# Designing a nanobody against YedF

The target is the sulfurtransferase-like selenium metabolism protein YedF, from the Terrabacteria group.

Target sequence: MKHTQGERNLKMSGKVVCIATDKMGHGNDELGSKLMKAFVYALTEAEELPSHVLLYNGGAYLSQEGAETVEDLKKLEEKGVEILTCGTCTEFFNISETVAVGAITNMYEIVEICTEADSVIRP

Starting nanobody, numbered sequentially rather than by an antibody scheme: QWQLVESGGGLVQAGGSLRLSCTASGFTASRYNVGWYRQTAGNEREWVAFIKGGGSTGYADSVKGRFTISRDNAKNTVYLQMNSLKPEDTAVYYCATVRYNDFGNLEYWGQGTPVTVSS

Modelled complex:
């Protein structure tokens, strides 16, 4: 068991969060955007934090300058969560130079992280 | 276009120090994983150290405690501080990064900077 008693339980997780879109769920886009913002905020308050947040496809926009989610992603990063945005996606959308939090990753690293994870959460 | 240029190599006596620089252009190096590698004649390149976009670092066992990788984001430059150098550290040193997209076609390498450690 890697978890210890006491104050350090907040970072002991084999969970990975994969965010493929900037709108949580299917249906109404305005609501979906509000839900995704709320999800990232609530994640900062979770007692068990994921080891990684992987952003790809539409999710790549969550780490962009000006996105409402950037400050909460920075809070997660400060707590030791790796925030990684897919480089294929940032190049496709021409947004690589405006990533405001975390690092840009490649598909090799994404696959390695996902295959080593205990579980994957997809909001 | 993405380019990496190494500098700082040279001749140094055993026990001495050198700082290598890897200056990037065409991309923001602090957002990508950047690694240092070295190669001796007749051998394959071996990994030495990396710095991830998030700032975490890793080192090969042969250099742990002697080499430190760091960066200066304002200069778009990654450094390898090499202390307590040994003759077996003699090599051509390269920096490299991986761009997304294709397993074999995503590697970018500098031209290399030679380091010679004399006894």
């Amino acid at each position: 068991m890697k978890h210890t008693q006491g104050e350090r339980n907040l970072k002991m997780s084999g969970k990975v969060v994969c965010i493929a879109t900037d709108k949580m769920g299917h249906g109404n886009d305005e609501l979906g955007s509000k839900l995704m913002k709320a999800f990232v905020y609530a994640l900062t308050e979770a007692e068990e934090l994921p080891s990684h947040v992987l952003l790809y496809n539409g999710g790549a926009y969550l780490s962009q300058e000006g996105a409402e989610t950037v400050e909460d992603l920075k809070k997660l990063e400060e707590k030791g969560v790796e925030i990684l945005t897919c480089g294929t996606c940032t190049e496709f959308f021409n947004i690589s130079e405006t990533v405001a939090v975390g690092a840009i990753t490649n598909m090799y690293e994404i696959v390695e992280i996902c295959t080593e994870a205990d579980s994957v959460i997809r909001p | 276009q993405w380019q990496l240029v190494e500098s700082g190599g040279g001749l140094v006596q055993a026990g001495g120090s050198l700082r290598l620089s890897c200056t990037a252009s065409g991309f923001t190096a602090s957002r990508y994983n950047v690694g240092w590698y070295r190669q001796t004649a007749g051998n394959e390149r071996e990994w030495v150290a990396f710095i991830k976009g998030g700032g975490s670092t890793g080192y090969a066992d042969s250099v742990k405690g002697r080499f430190t990788i760091s960066r200066d984001n304002a200069k778009n430059t990654v450094y390898l501080q090499m202390n307590s150098l040994k003759p077996e550290d003699t090599a051509v040193y390269y920096c490299a990064t991986v761009r997304y997209n294709d397993f074999g076609n995503l590697e970018y390498w500098g031209q290399g900077t030679p380091v010679t450690v004399s006894s």

All structures and outcomes here are computed from models of the binding interface rather than measured.

## First contacts across the binding loops

What happens if the binder's Tyr32, in CDR1, changes to Phe? The variant ranks worse. Tyrosine rests against the target's Ile104, whereas phenylalanine yields no reliable model of the complex. Only a hydroxyl is removed, so that group may matter, although the contacts do not show how.

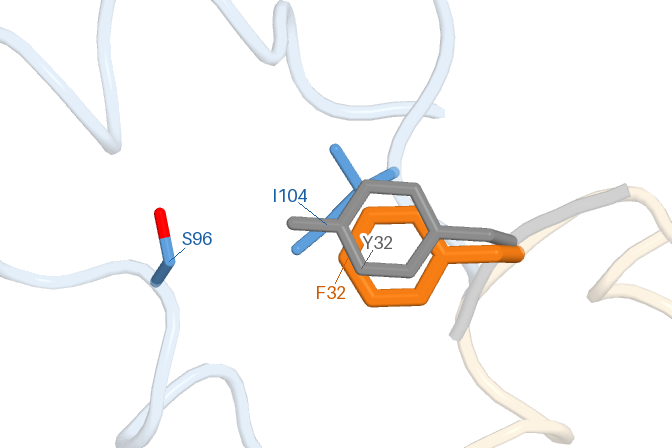
Tyr32 to Phe, with the old side chain in gray, the new one in orange, and target residues Ser96 and Ile104 in blue. Each close-up shows one of several predicted models, with close polar atoms joined by dashes; the text goes by what most predictions agree on, which may be fewer bonds.

How about Ser56 to Arg, in CDR2? Predicted affinity is essentially unchanged. Serine only grazes the target's Glu82, while the longer, positive arginine pairs with both Glu82 and Glu7, and binder Tyr37 picks up target Met1. Exposed salt bridges may gain little over contact with water. The starting design remains the current lead.

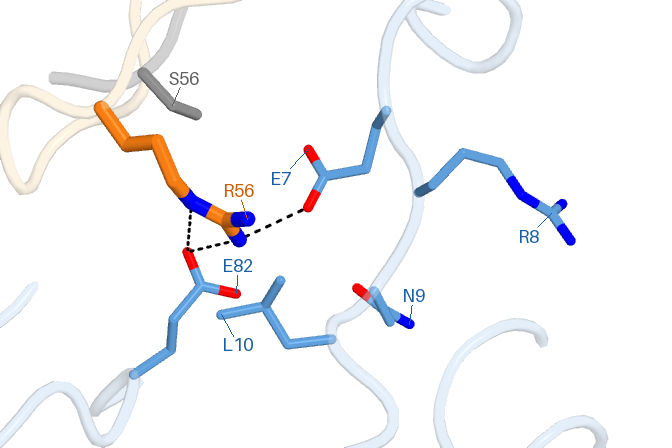
Ser56 to Arg, with target residues Glu7, Arg8, Asn9, Leu10 and Glu82.

In CDR3, what does Arg99 to Gly do? The modelled interaction gets weaker. Arginine lies against the target's Glu91 and forms a salt bridge with it, while glycine offers a backbone hydrogen bond to target Asn106. The binder shifts, its Asp102 gaining hydrogen bonds to target Thr88 and Met107 as its Thr28 loses one to target Glu97. The new bonds apparently fail to cover the losses.

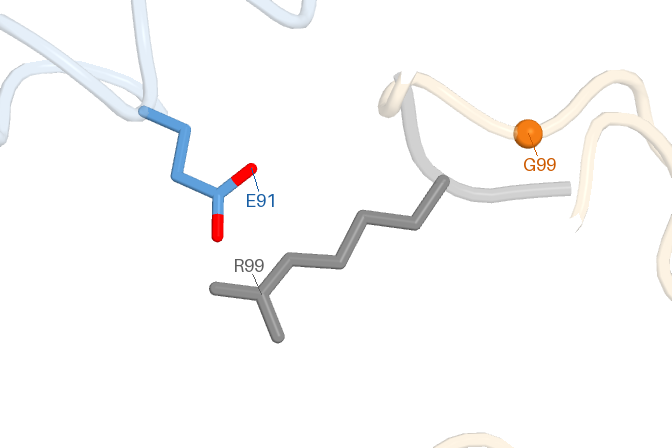
Arg99 to Gly, with the target's Glu91.

And Arg31 to Val, back in CDR1? Predicted affinity is far lower. Arginine hydrogen-bonds to the backbone of target Val99 and Gly102, leans on Val99 and Ile104, and pairs its own backbone with that of Ile104. With valine, the binder cannot be placed with confidence. A short, nonpolar side chain cannot supply arginine's hydrogen bonds, which plausibly removes an anchor.

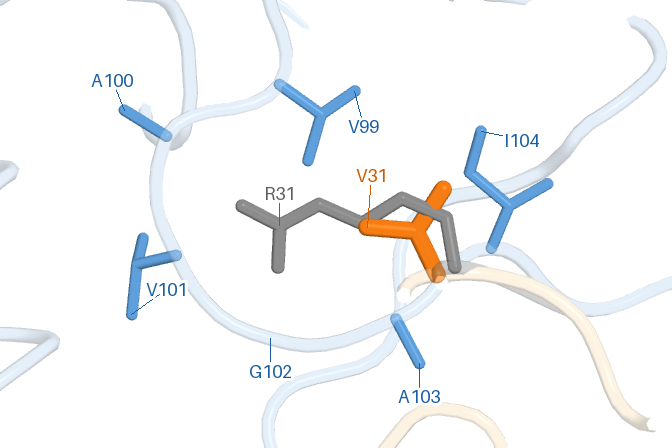
Arg31 to Val, with the target stretch from Val99 through Ile104.

What follows from changing Gly53 to Gln in CDR2? The calculation strongly disfavors it. Glycine just brushes the target's Ala103, and glutamine leaves no dependable binding arrangement. There may be no room for a side chain, or the loop may need a backbone shape that glycine adopts easily.

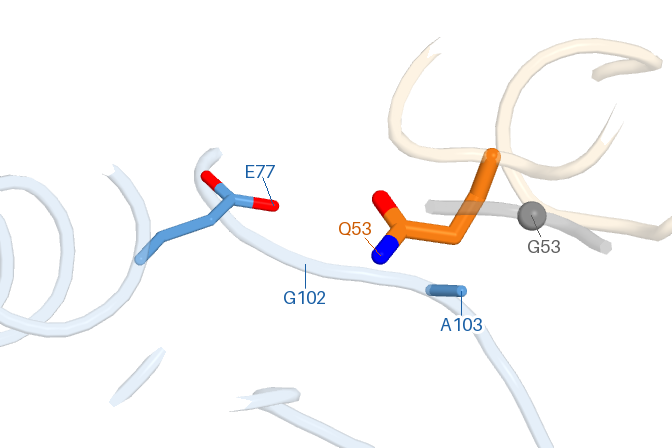
Gly53 to Gln, with target residues Glu77, Gly102 and Ala103.

## The target helix at Phe92 and the strand at Glu82

Suppose CDR3 takes the change Asp102 to Ile: how does it fare? The modelled interaction gets stronger, and this variant becomes the current lead. Aspartate has no consistent partner, but isoleucine settles against Thr88 and Phe92 on a target helix. As the binder repositions, its Tyr100 trades contact with target Gly87 for a backbone hydrogen bond with Thr88, and its Asn101 meets target Glu91. Covering an aromatic ring with a hydrophobic side chain is a likely source of the gain.

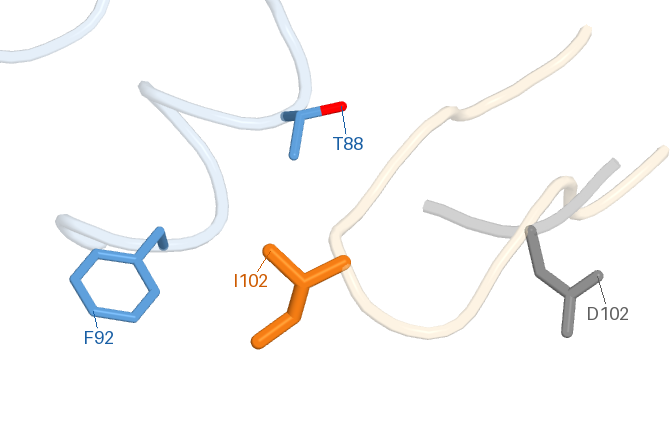
Asp102 to Ile, with the old binder overlaid on the new pose, beside target Thr88 and Phe92.

With Ile102 in place, what does Gly54 to Thr do in CDR2? It ranks better and is carried forward too. Glycine makes only glancing contact with the target's Ala103, while threonine sits against Glu82 on a target strand. The small side chain seems to fill available space, enough to outweigh losing the backbone bond between binder Tyr100 and target Thr88.

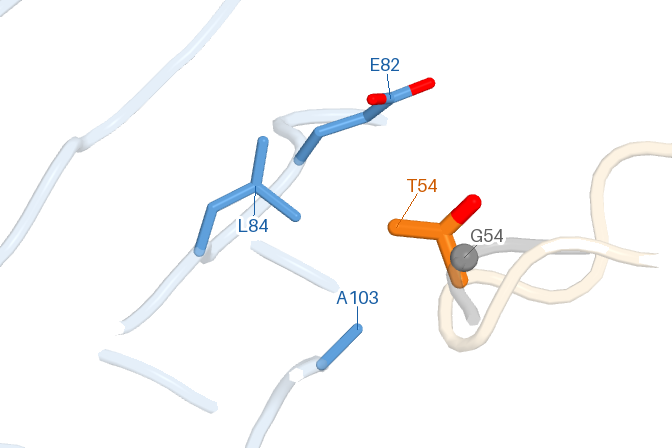
Gly54 to Thr, with target residues Glu82, Leu84 and Ala103.

How does Ser56 to Arg behave in this background? It ranks about level with the current lead and is not kept. Serine has no regular target contact here, and arginine forms a salt bridge with the target's Glu82. Again, a complementary charge alone brings no clear benefit.

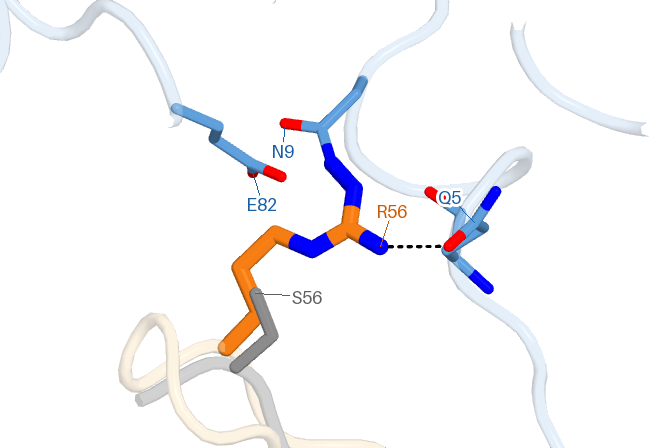
Ser56 to Arg, with target residues Gln5, Asn9 and Glu82.

## Around the target's Glu91, Tyr108 and Glu109

What if Tyr32 to His, Arg99 to Lys and Ile102 to Arg come together? The variant ranks far worse. In the current lead, these positions meet the target's Ile104, its Glu91, and its Thr88 and Phe92, respectively; afterwards, no trustworthy complex emerges. Putting a charge against Phe92 could be costly, as could altering binder Tyr32, but the three effects cannot be separated.

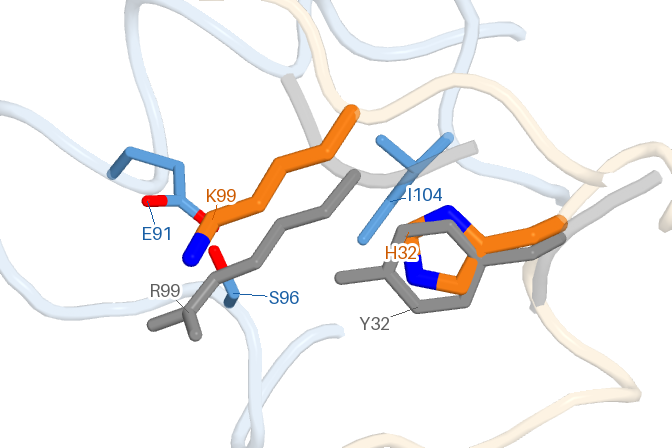
Tyr32 to His and Arg99 to Lys, with target residues Glu91, Ser96 and Ile104.

Farther along CDR3, what comes of Asn105 to Asp? The calculation has no real preference, so asparagine stays. It only skims the target's Asn106 and Tyr108, and aspartate holds no lasting contact, suggesting that this position contributes little.

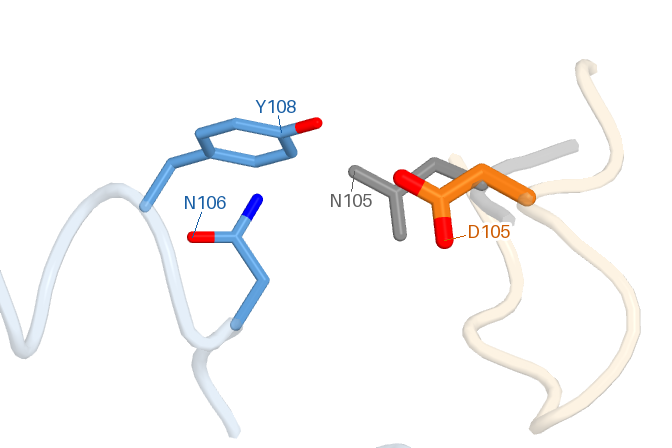
Asn105 to Asp, with the target's Asn106 and Tyr108.

How does the combination of Asn33 to Asp, Ser56 to Arg and Asn101 to Gly fare? Predicted affinity is higher, and all three changes, one per loop, join the current lead. Arg56 makes the salt bridge to target Glu82 that serine lacks. Gly101, like the asparagine before it, has only faint contact around target Thr88, but neighboring binder Tyr100 gains a hydrogen bond to target Asn106. Asp33 turns a marginal contact with target Glu109 into a close approach of two negative charges, normally a liability.

Glycine may let CDR3 settle differently, but no single change can take the credit. Arg56 alone is neutral, so the gain appears to need at least one of its companions.

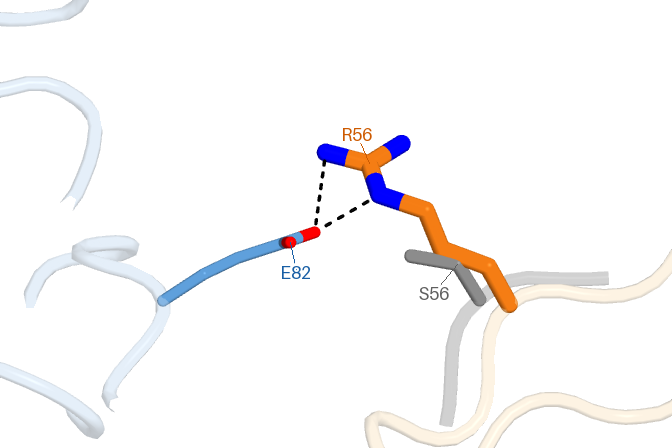
Ser56 to Arg, with the target's Glu82.

## The target stretch from Glu97 to Asn106

What is the effect of Phe27 to Met in CDR1? The modelled interaction holds about steady, and the change is not adopted. Both side chains sit at the fringe of the target's Glu97, so there is probably little contact to gain or lose.

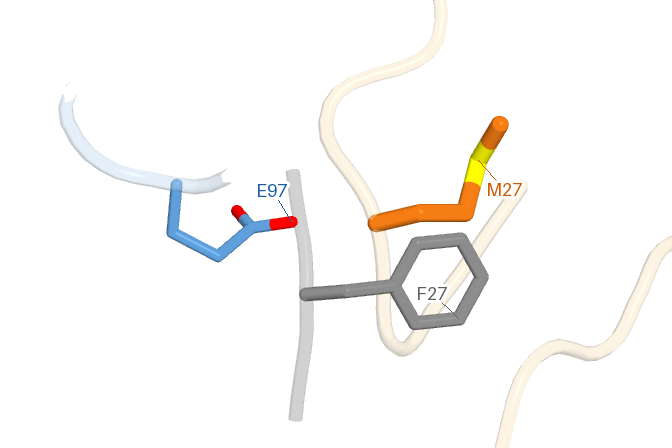
Phe27 to Met, with the target's Glu97.

What about Gly26 to Tyr and Phe27 to Glu, together with Arg99 to Leu? This variant is heavily disfavored by the calculation. Both CDR1 positions lose their faint contact with target Glu97. Leucine cannot form arginine's salt bridge to target Glu91 and instead nestles among Gly87, Ile104, Thr105 and Asn106.

The binder also moves. Its Phe103 reaches target Phe92, its Thr28 touches Glu97 without the former hydrogen bond, and its Arg31 and Tyr100 stop packing against target Ile104 and Gly87, respectively. The new packing seemingly cannot replace what is lost, though any of the three changes could contribute.

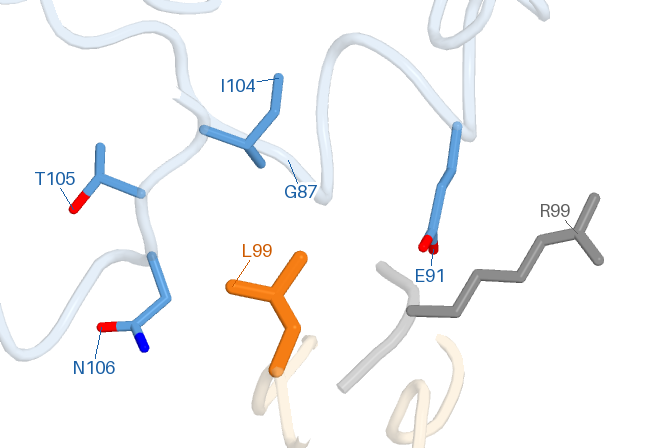
Arg99 to Leu, with the old binder overlaid on the new pose, beside target Gly87, Glu91, Ile104, Thr105 and Asn106.

Where do Arg31 to Asn, Arg56 to Tyr and Gly101 to Tyr take the design? The modelled interaction gets much weaker. Asn31 keeps the backbone pairing and packing with target Ile104 but drops arginine's contacts from Val99 through Gly102. Tyr56 gives up the salt bridge with target Glu82 to lie against Arg8, while binder Thr54 gains a hydrogen bond to Glu82. Tyr101, despite its bulk, stays as peripheral as glycine. Losing the two arginines' polar contacts is a reasonable explanation, with their shares unknown.

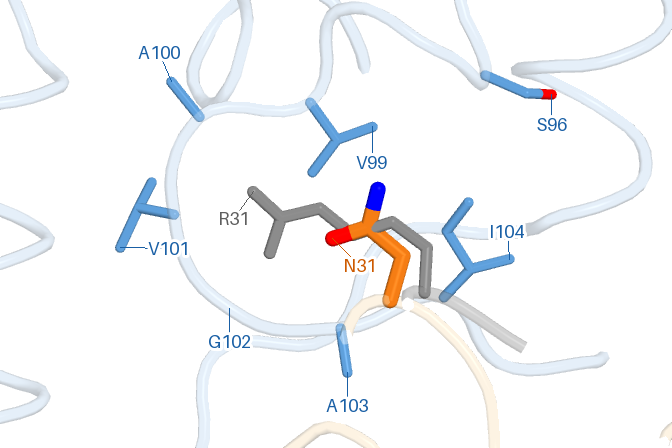
Arg31 to Asn, with target Ser96 and Val99 through Ile104.

How does Arg31 to Tyr do on its own? Predicted affinity is lower. Tyrosine rests against the target's Glu97, Val99 and Ile104 and preserves the hydrogen bonds to the backbone of Val99 and Ile104. It misses the bond to target Gly102 and the packing with Ala100 and Val101. Elsewhere, binder Gly101 gains a hydrogen bond to target Thr88, while Tyr100 loses its bond to target Asn106. Tyrosine appears to do only part of arginine's job.

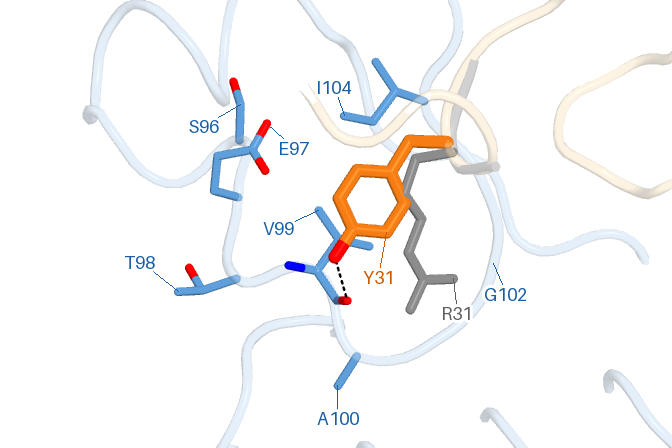
Arg31 to Tyr, with target residues including Glu97, Val99, Gly102 and Ile104.

What happens with Arg31 to Gln, Arg99 to Lys and Tyr100 to Ser together? The variant ranks far worse. Gln31 retains only the contacts with target Ile104, while Lys99 preserves both the packing and the salt bridge with target Glu91. Ser100 still touches target Gly87 and Asn106, but packs against Thr88 in place of Thr105 and hydrogen-bonds to the Thr105 backbone in place of Asn106. The binder shifts, bringing its Asn105 onto target Tyr108 and breaking the bond from its Thr28 to target Glu97. The reduced contact at position 31 fits the earlier losses there, but is not isolated here.

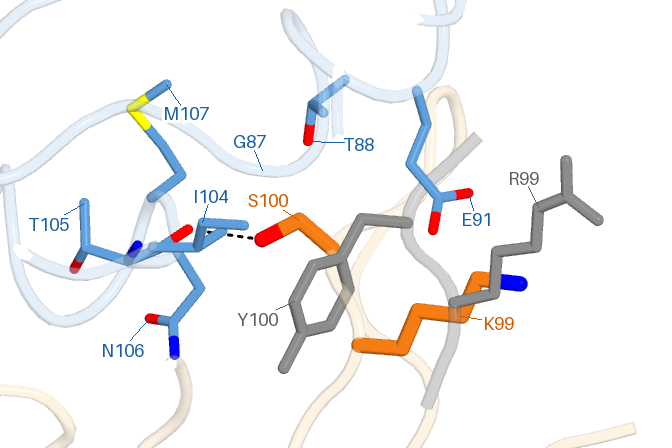
Tyr100 to Ser and Arg99 to Lys, with target residues including Gly87, Thr88, Glu91, Thr105 and Asn106.

## The whole interface

The best design carries Asn33 to Asp, Gly54 to Thr, Ser56 to Arg, Asn101 to Gly and Asp102 to Ile. It ranks far better than the start, and its interface is predicted with confidence.

Its sequence: QWQLVESGGGLVQAGGSLRLSCTASGFTASRYDVGWYRQTAGNEREWVAFIKGTGRTGYADSVKGRFTISRDNAKNTVYLQMNSLKPEDTAVYYCATVRYGIFGNLEYWGQGTPVTVSS

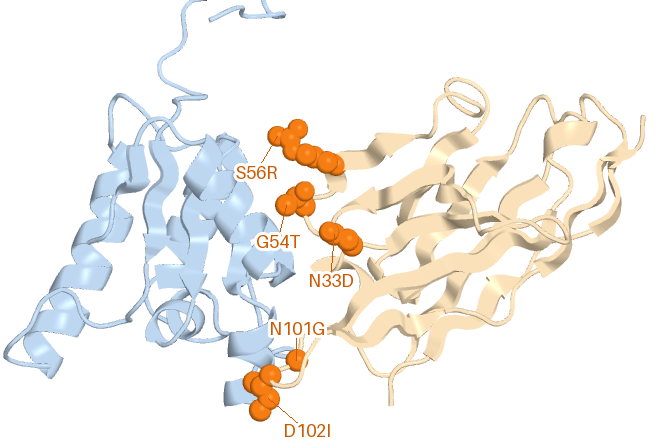
The final complex, with the target in pale blue, the binder in pale orange and side chains that differ from the start as orange spheres.

So what does YedF want from a binder? In CDR1, the predictions favor arginine at 31, long enough to lie along the target's Val99 to Ile104 stretch and hydrogen-bond to its backbone. They also favor Tyr32 against target Ile104, while binder Thr28 supplies a hydrogen bond to target Glu97.

In CDR3, they favor a positive Arg99 at target Glu91 and a hydrophobic Ile102 over target Thr88 and Phe92, with binder Tyr100 engaging target Asn106. In CDR2, they favor glycine at 53 and a compact threonine at 54 against target Glu82. The binder's Asp33, Arg56 and Gly101 are supported only as a set.

The predictions argue against replacing binder Arg31, removing the hydroxyl of Tyr32, adding bulk at 53 or stripping the charged side chain from 99. They give no clear reward for the swaps tried alone at peripheral positions 27 and 105, or for a salt bridge at 56 by itself.